# Supplementary Note: Sequential Substitutions in a Minibinder Against a DUF4332 Domain-Containing Protein

The target is a DUF4332 domain-containing protein from Thermoplasmatales archaeon SW_10_69_26.

Target sequence: MELEDIKGVGASAATKLRDTGIETVEELVEIDMRGRSIDGLSRDHVDKLRNNARRLLEAQETGDLTLVDGLGPSAAEKLNAHGVESIEDLIDLDLRSEDVEGLSTENLQKLKRNAEYLVPDHG

Starting minibinder sequence: SRAALRAMSPEERRAVQQRIYERIEAAVRELEAMSPEEAKRNLERFKAERRQLRMEAWNFGSTERIKEARKRFRLLLVAIQ

Computed backbone of the complex, before any changes:
Amino acid sequence: MELEDIKGVGASAATKLRDTGIETVEELVEIDMRGRSIDGLSRDHVDKLRNNARRLLEAQETGDLTLVDGLGPSAAEKLNAHGVESIEDLIDLDLRSEDVEGLSTENLQKLKRNAEYLVPDHG
Amino acid sequence: SRAALRAMSPEERRAVQQRIYERIEAAVRELEAMSPEEAKRNLERFKAERRQLRMEAWNFGSTERIKEARKRFRLLLVAIQ
Repeated sequence: MELEDIKGVGASAATKLRDTGIETVEELVEIDMRGRSIDGLSRDHVDKLRNNARRLLEAQETGDLTLVDGLGPSAAEKLNAHGVESIEDLIDLDLRSEDVEGLSTENLQKLKRNAEYLVPDHG
Repeated sequence: SRAALRAMSPEERRAVQQRIYERIEAAVRELEAMSPEEAKRNLERFKAERRQLRMEAWNFGSTERIKEARKRFRLLLVAIQ
């Protein structure tokens, strides 16, 4: 898992983070920013990236569907009944050939987009 | 170690991805070889194995072959349940 997997971290931001000695997602979350700055990134921008990094780590460690915006316990139960137990199962769900009882294709498409927002594709 | 993982060459990463793919395929073959009754008795073990392989695939990158194999594994488990 690379810095570029964090939402909002492109090649430029990743280079700036690495130049400061931040090489991993975990390091970005854990670094003590008191009295520090990252050259080329505002403090508000760094705080946003750190929050995105925390969400990415939680999604990776748990795969918890309810981390996805708009995905509550009812939708999670319906997805679980179709064997969709994790965020990447949802991202990889093939809507051309799979139906989830109780969830419309439109709802599934929205949930997939929200999941992809939380955890960018490594592909 | 985590440091060793971060230093992994493209060839090493591809080799790990291939081994993950092979482990998913082996689990699918094992499950397919079981009777329906035996498969149901083992359902929770295979669900747990699928969850473990999910985490490994994320760490090293999911190839299209891995995604396809994971889909087959998921659908097979649904059919048994």

All structures and binding outcomes below are computed predictions; no laboratory measurement informs them.

## 1. R54Y and R74H

This variant carries two substitutions in the binder. R54, on helix 3, forms a salt bridge with target E88 and a hydrogen bond to the backbone of Q60. R74, on helix 4, lies against G83 and V84 and pairs with E98. Seemingly, the variant's predicted affinity for the target is far lower than that of the starting design, which remains the best design so far. The model does not settle on a reliable placement, so no new contacts can be read. A likely reason is charge: tyrosine is neutral and histidine mostly so, leaving E88 and E98 without their arginine partners. The pair does not show which change matters more.

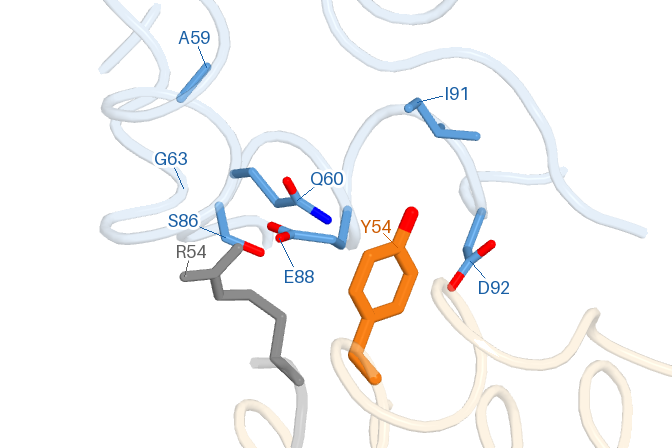
Close-up of R54Y, with the old side chain in gray, the new one in orange and target residues including Q60, E88 and D92 in blue. Throughout, dashed lines are the polar contacts of just the one model drawn; the discussion ignores those that don't recur across predictions.

## 2. L5W and M55L

L5, on helix 1, has no lasting contact with the target. M55, on helix 3, sits at the edge of the interface, just within reach of target E61. Flag on L5W with M55L: possible gain in predicted affinity. Both substitutions are carried forward in the new best design. W5 still makes no lasting contact, while L55 lies close to Q60 and E61 without much burial. Elsewhere, binder R2 now rests against target M1. These small changes do not really explain the gain, and the two substitutions cannot be credited separately.

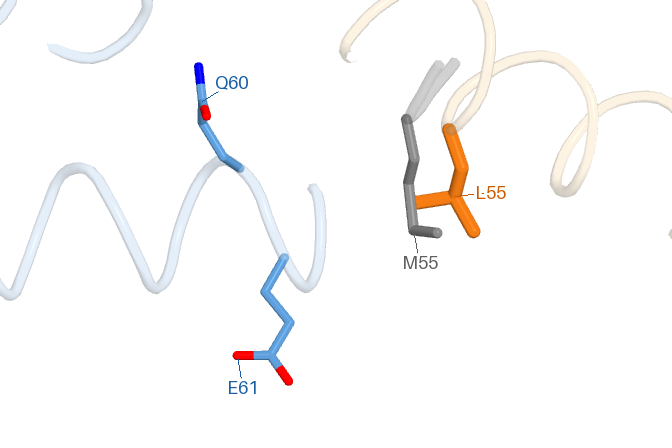
Close-up of M55L beside target residues Q60 and E61.

## 3. L55E

The same helix 3 position changes again, now alone. L55 lies near target Q60 and E61, with only slight contact. With L55E in place, the binder is predicted to underperform the best design so far by a wide margin, and L55 is kept. The variant has no dependable modelled pose, so its contacts are unknown. The probable problem is repulsion, since the substitution puts a negative charge where the target already presents the acidic E61.

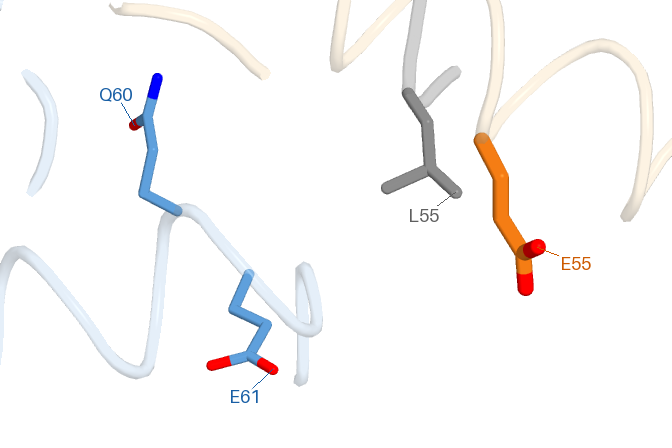
Close-up of L55E beside target residues Q60 and E61.

## 4. F60Y

F60 sits in the loop between helices 3 and 4 of the binder and has no lasting contact with the target. Tyrosine keeps the aromatic ring and adds a hydroxyl group. Seemingly, the F60Y variant's predicted affinity is about the same as that of the best design so far, which keeps F60. Y60 also makes no lasting contact. In this pose, then, the added polar group probably has nothing on the target to work with.

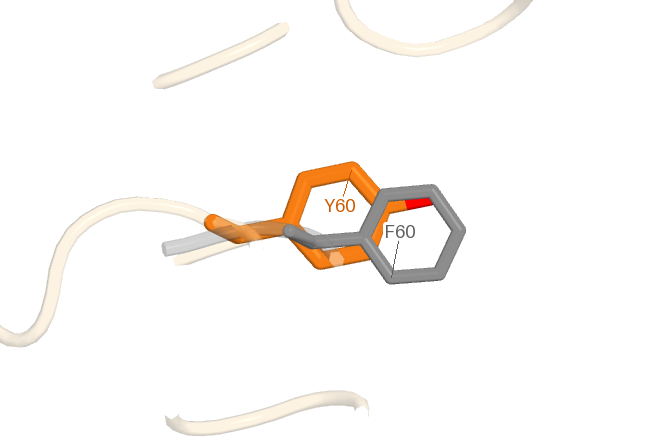
Close-up of F60Y, where no target residue is close enough to be drawn.

## 5. G61E

G61, next along the same loop, has no side chain beyond a hydrogen and only just reaches target H122. Flag on G61E: possible gain in predicted affinity. The substitution is carried forward. E61 of the binder now lies against H122, as does binder W5, and R2 and R6 form hydrogen bonds to the backbone of P120 and H122. There are costs: R51 loses its salt bridge with E85, R70 loses the one with D89, and K67 moves off D92. Glutamate probably helps by supplying a side chain long enough to cover H122, in a pose that engages the target's C-terminal end more fully.

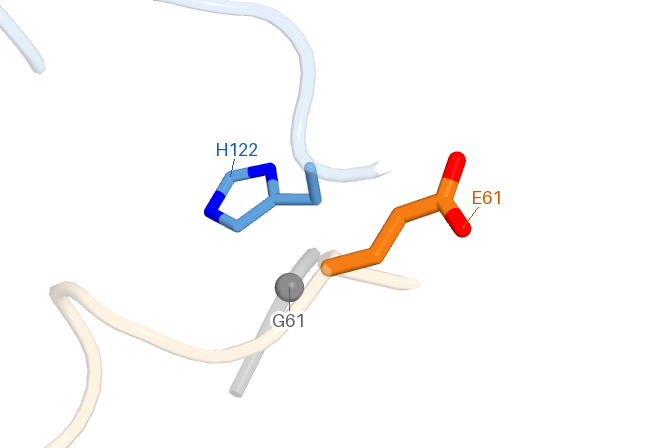
Close-up of G61E beside target residue H122, with the old binder laid onto the new pose.

## 6. R50Q and K67M

R50, on helix 3, forms salt bridges with target E85 and D89 and a hydrogen bond to the backbone of G83. K67, on helix 4, comes only marginally close to D92. With R50Q and K67M in place, the binder is predicted to fall far short of the best design so far, which is unchanged. No trustworthy pose emerges for the variant. Both substitutions remove a positive charge facing acidic residues, which is the likely reason. R50 has more contacts to lose, but the pair does not isolate its share.

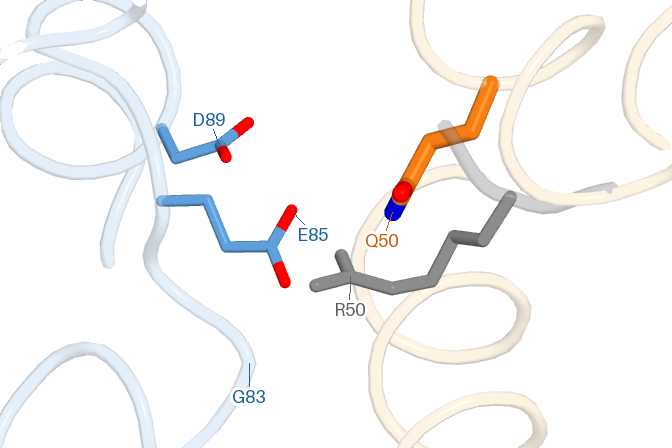
Close-up of R50Q beside target residues G83, E85 and D89.

## 7. N59H

N59, near the end of helix 3, has light contact with target Q60 and H122. Seemingly, the N59H variant's predicted affinity is far lower than that of the best design so far, and N59 stays. This happens even though H59 gains a hydrogen bond to Q60 and lies against it. The losses are at helix 1: R2 gives up P120 and H122, and R6 gives up its hydrogen bond to the backbone of H122. The bulkier histidine may disturb how the binder sits near H122, so that one better local contact does not pay for the others.

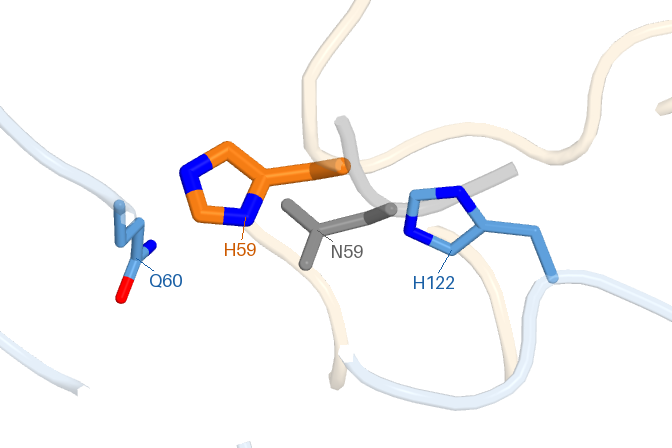
Close-up of N59H beside target residues Q60 and H122.

## 8. K47R

K47, early in helix 3, lies at the rim of the interface, at the limit of contact with target E85. Flag on K47R: possible no-op for predicted affinity. The best design so far keeps K47. R47 is just as marginal beside E85. Lysine and arginine both carry a positive charge, so the exchange probably changes little in so peripheral a spot.

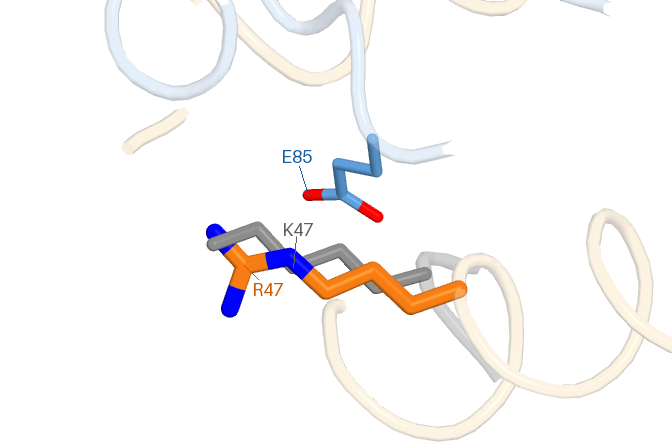
Close-up of K47R beside target residue E85.

## 9. R6H

R6, on helix 1, forms a salt bridge with target D5 and a hydrogen bond to the backbone of H122. With R6H in place, the binder is predicted to underperform the best design so far by a large margin, and R6 is retained. H6 has no lasting contact with the target, and neighboring R2 loses both P120 and H122. Histidine is shorter than arginine and mostly uncharged at neutral pH, so it is probably a poor substitute for a side chain that both reaches and pairs with an acid.

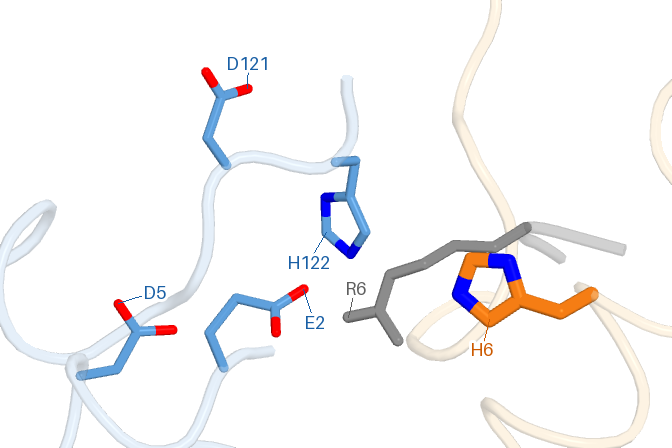
Close-up of R6H beside target residues E2, D5, D121 and H122.

## 10. R70V and K71L

Both residues are on helix 4. R70 forms a salt bridge with target D92. K71 forms one with D94, adds a hydrogen bond to S97, and lies along D94 and E98. Seemingly, the predicted affinity of the R70V and K71L variant is much lower than that of the best design so far, which stands. The modelled pose is too uncertain to give contacts. The likely reason is that two greasy side chains replace two positive charges on a strongly acidic patch. How the loss divides between them is not resolved.

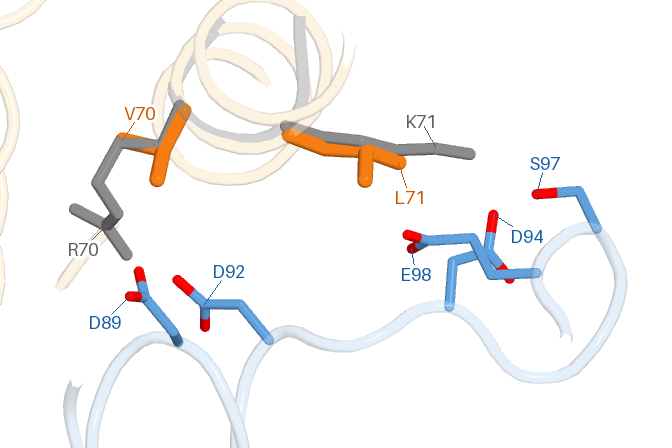
Close-up of K71L and R70V near target residues D89, D92, D94, S97 and E98, with the variant laid onto the earlier design's pose.

## 11. R50M and K67R

R50 again bridges target E85 and D89 and bonds to the backbone of G83, while K67 hovers near D92. Here position 67 keeps its positive charge and only position 50 loses one. Flag on R50M with K67R: possible large loss of predicted affinity. Neither substitution is carried forward. R67 does settle against D92, but M50 has only faint contact with D89, and R54 trades its E88 salt bridge for one with E85. Methionine cannot pair with acids, so the missing charge at position 50 is the likelier cause, although the two changes were not separated.

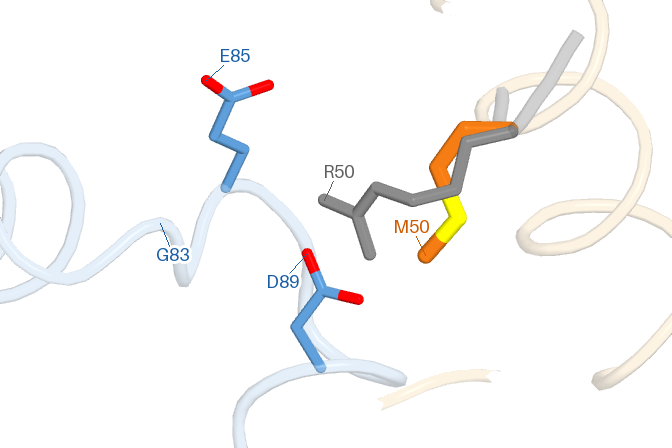
Close-up of R50M beside target residues G83, E85 and D89.

## 12. R74F

R74, on helix 4, forms a salt bridge with target E98 and a hydrogen bond to the backbone of H82, and lies against G83 and V84. With R74F in place, the binder is predicted to do far worse than the best design so far, so R74 stays. F74 does find contacts, covering N80, G83, V84 and E85, but the whole pose shifts, and W5 and R6 lose their hold on H122. Phenylalanine can fill space but cannot answer the charge of E98, which probably matters here.

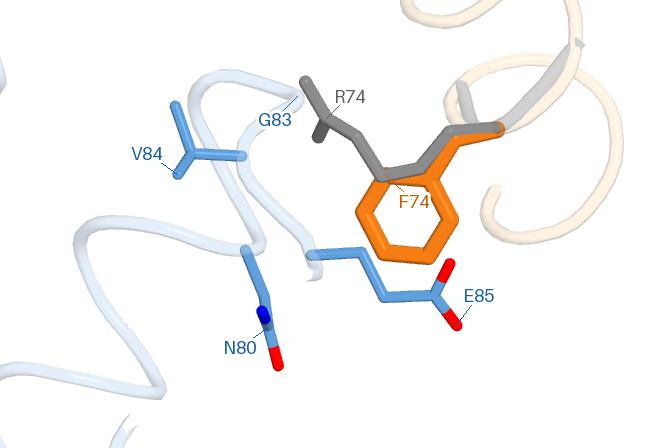
Close-up of R74F beside target residues N80, G83, V84 and E85, with the old binder laid onto the new pose.

## 13. W58Q

W58, on helix 3, spreads over target A59, Q60, E88 and V119, and its backbone hydrogen-bonds to H122. Seemingly, the W58Q variant's predicted affinity is lower than that of the best design so far, which keeps W58. Q58 retains only a slight contact with Q60. New salt bridges from R51 to E85 and from R70 to E88 do not make up the difference, and W5, R2 and R6 lose contacts at the C-terminal end. Glutamine is smaller and lacks the broad aromatic surface, which likely leaves this area poorly covered.

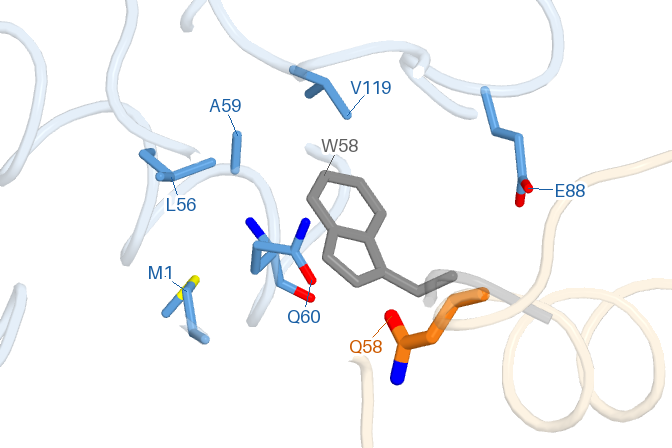
Close-up of W58Q beside target residues including L56, A59, Q60, E88 and V119.

## 14. R13K

R13, on helix 2, sits at the margin of the interface, near target G123. Flag on R13K: possible no-op for predicted affinity. R13 remains in the best design so far. K13 has no lasting contact. The positive charge is preserved and there was little contact to lose, which probably accounts for the neutral result.

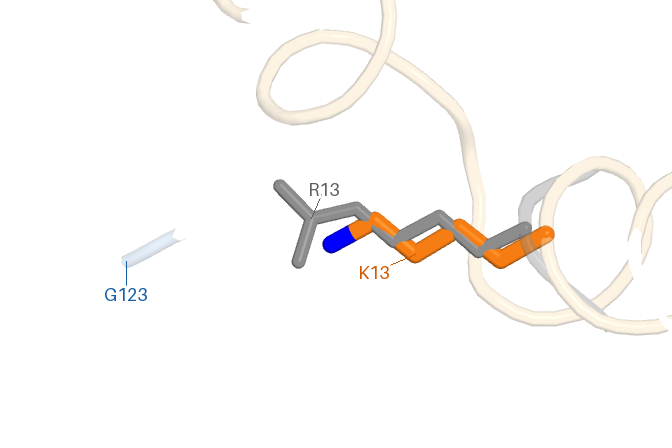
Close-up of R13K beside target residue G123.

## 15. N59S

N59, on helix 3, is again in light contact with target Q60 and H122. With N59S in place, the binder is predicted to underperform the best design so far, and N59 is kept. S59 stays near H122 but no longer reaches Q60. W58 gains a hydrogen bond to E88, while V78 loses its packing against H82. Serine is shorter than asparagine, which may explain the lost reach, though such light contacts make this a tentative reading.

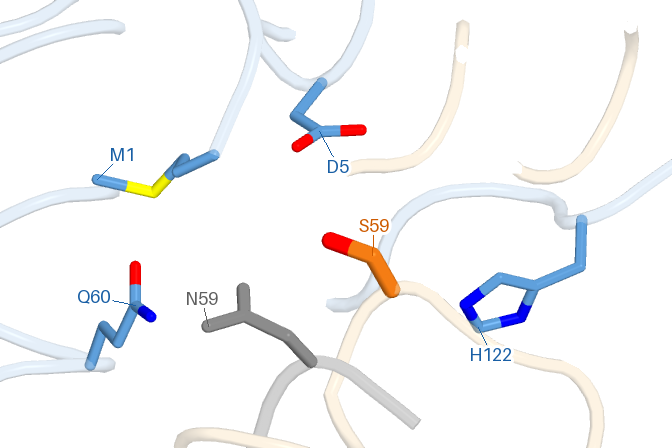
Close-up of N59S beside target residues M1, D5, Q60 and H122.

## 16. R2Y

R2, near the start of helix 1, hydrogen-bonds to the backbone of target P120 and lies against H122. Seemingly, the R2Y variant's predicted affinity is far lower than that of the best design so far, which retains R2. Yet Y2 touches more of the target: M1, E2, D5, P120, D121 and H122, with a hydrogen bond to the backbone of D121. Meanwhile R6 loses its bond to the backbone of H122. The contact list alone does not account for the drop. One plausible factor is the loss of a positive charge among the acidic E2, D5 and D121.

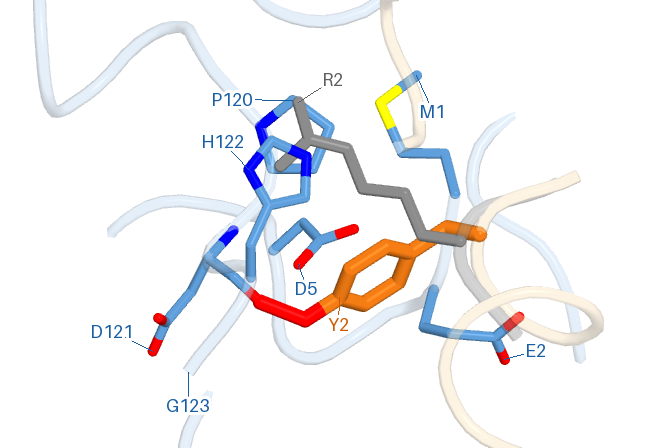
Close-up of R2Y beside target residues including E2, D5, P120, D121 and H122.

## 17. F60Y

This substitution returns, now in a design that carries E61. The backbone of F60 already hydrogen-bonds to target H122. Flag on F60Y: possible gain in predicted affinity. Y60 is carried forward. Its backbone bond to H122 is unchanged, and the differences lie elsewhere: R2 bonds to the backbone of D121, W5 to that of G123, and R54 lies against G63. In exchange, R50 loses its salt bridge with E85 and W58 its packing on E88. The tyrosine hydroxyl shows no target contact of its own, so the cause remains open.

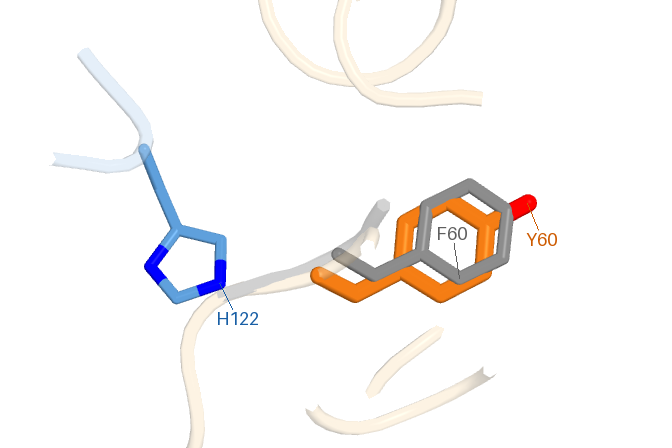
Close-up of F60Y beside target residue H122.

## Final design

The overall best is the last variant, which combines L5W, M55L, F60Y and G61E. It is predicted to bind far better than the starting design, and its modelled interface is confident.

Final sequence: SRAAWRAMSPEERRAVQQRIYERIEAAVRELEAMSPEEAKRNLERFKAERRQLRLEAWNYESTERIKEARKRFRLLLVAIQ

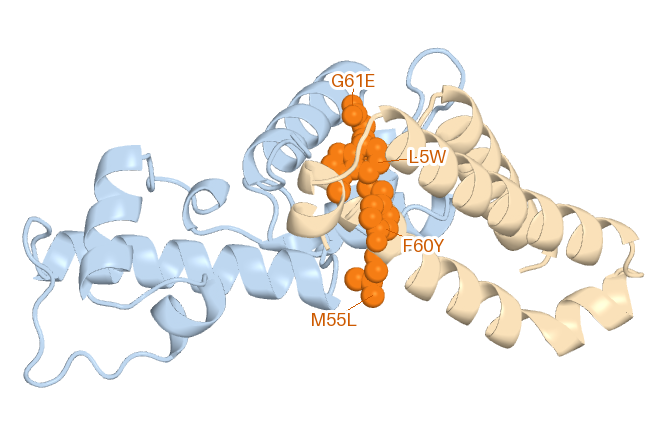
The whole final complex, with the target in pale blue, the binder in pale orange and the side chains that differ from the start as orange spheres.

## What this target wants from a binder

The predictions favor a binder that meets an acidic surface with well-placed positive charge. On helix 1, R2 and R6 serve the target's two ends, and neither tyrosine at 2 nor histidine at 6 replaces them. On helix 4, R74 is best left as arginine: phenylalanine alone fails there in the model despite good packing. R50, R54, R70 and K71 appear to follow the same rule, facing E88, D89, D92 and D94, but they were changed only in pairs, so their individual weight is uncertain. At the rim, positions 13 and 47 tolerate an exchange of arginine and lysine.

Between these charges, position 58 wants a broad aromatic side chain, and tryptophan is predicted to beat glutamine. Asparagine suits position 59 better than either histidine or serine. Position 55 should not carry an acid, which would face E61 of the target. Leucine is accepted there, although its benefit was seen only together with W5.

Around H122, glutamate at position 61 is favored over glycine. Tyrosine at 60 is neutral in one background and helpful in another, a reminder that a substitution's value depends on the design around it. The main things to avoid are neutral replacements for the interface arginines, new negative charge near the target's acids, and judging a variant by its number of contacts alone.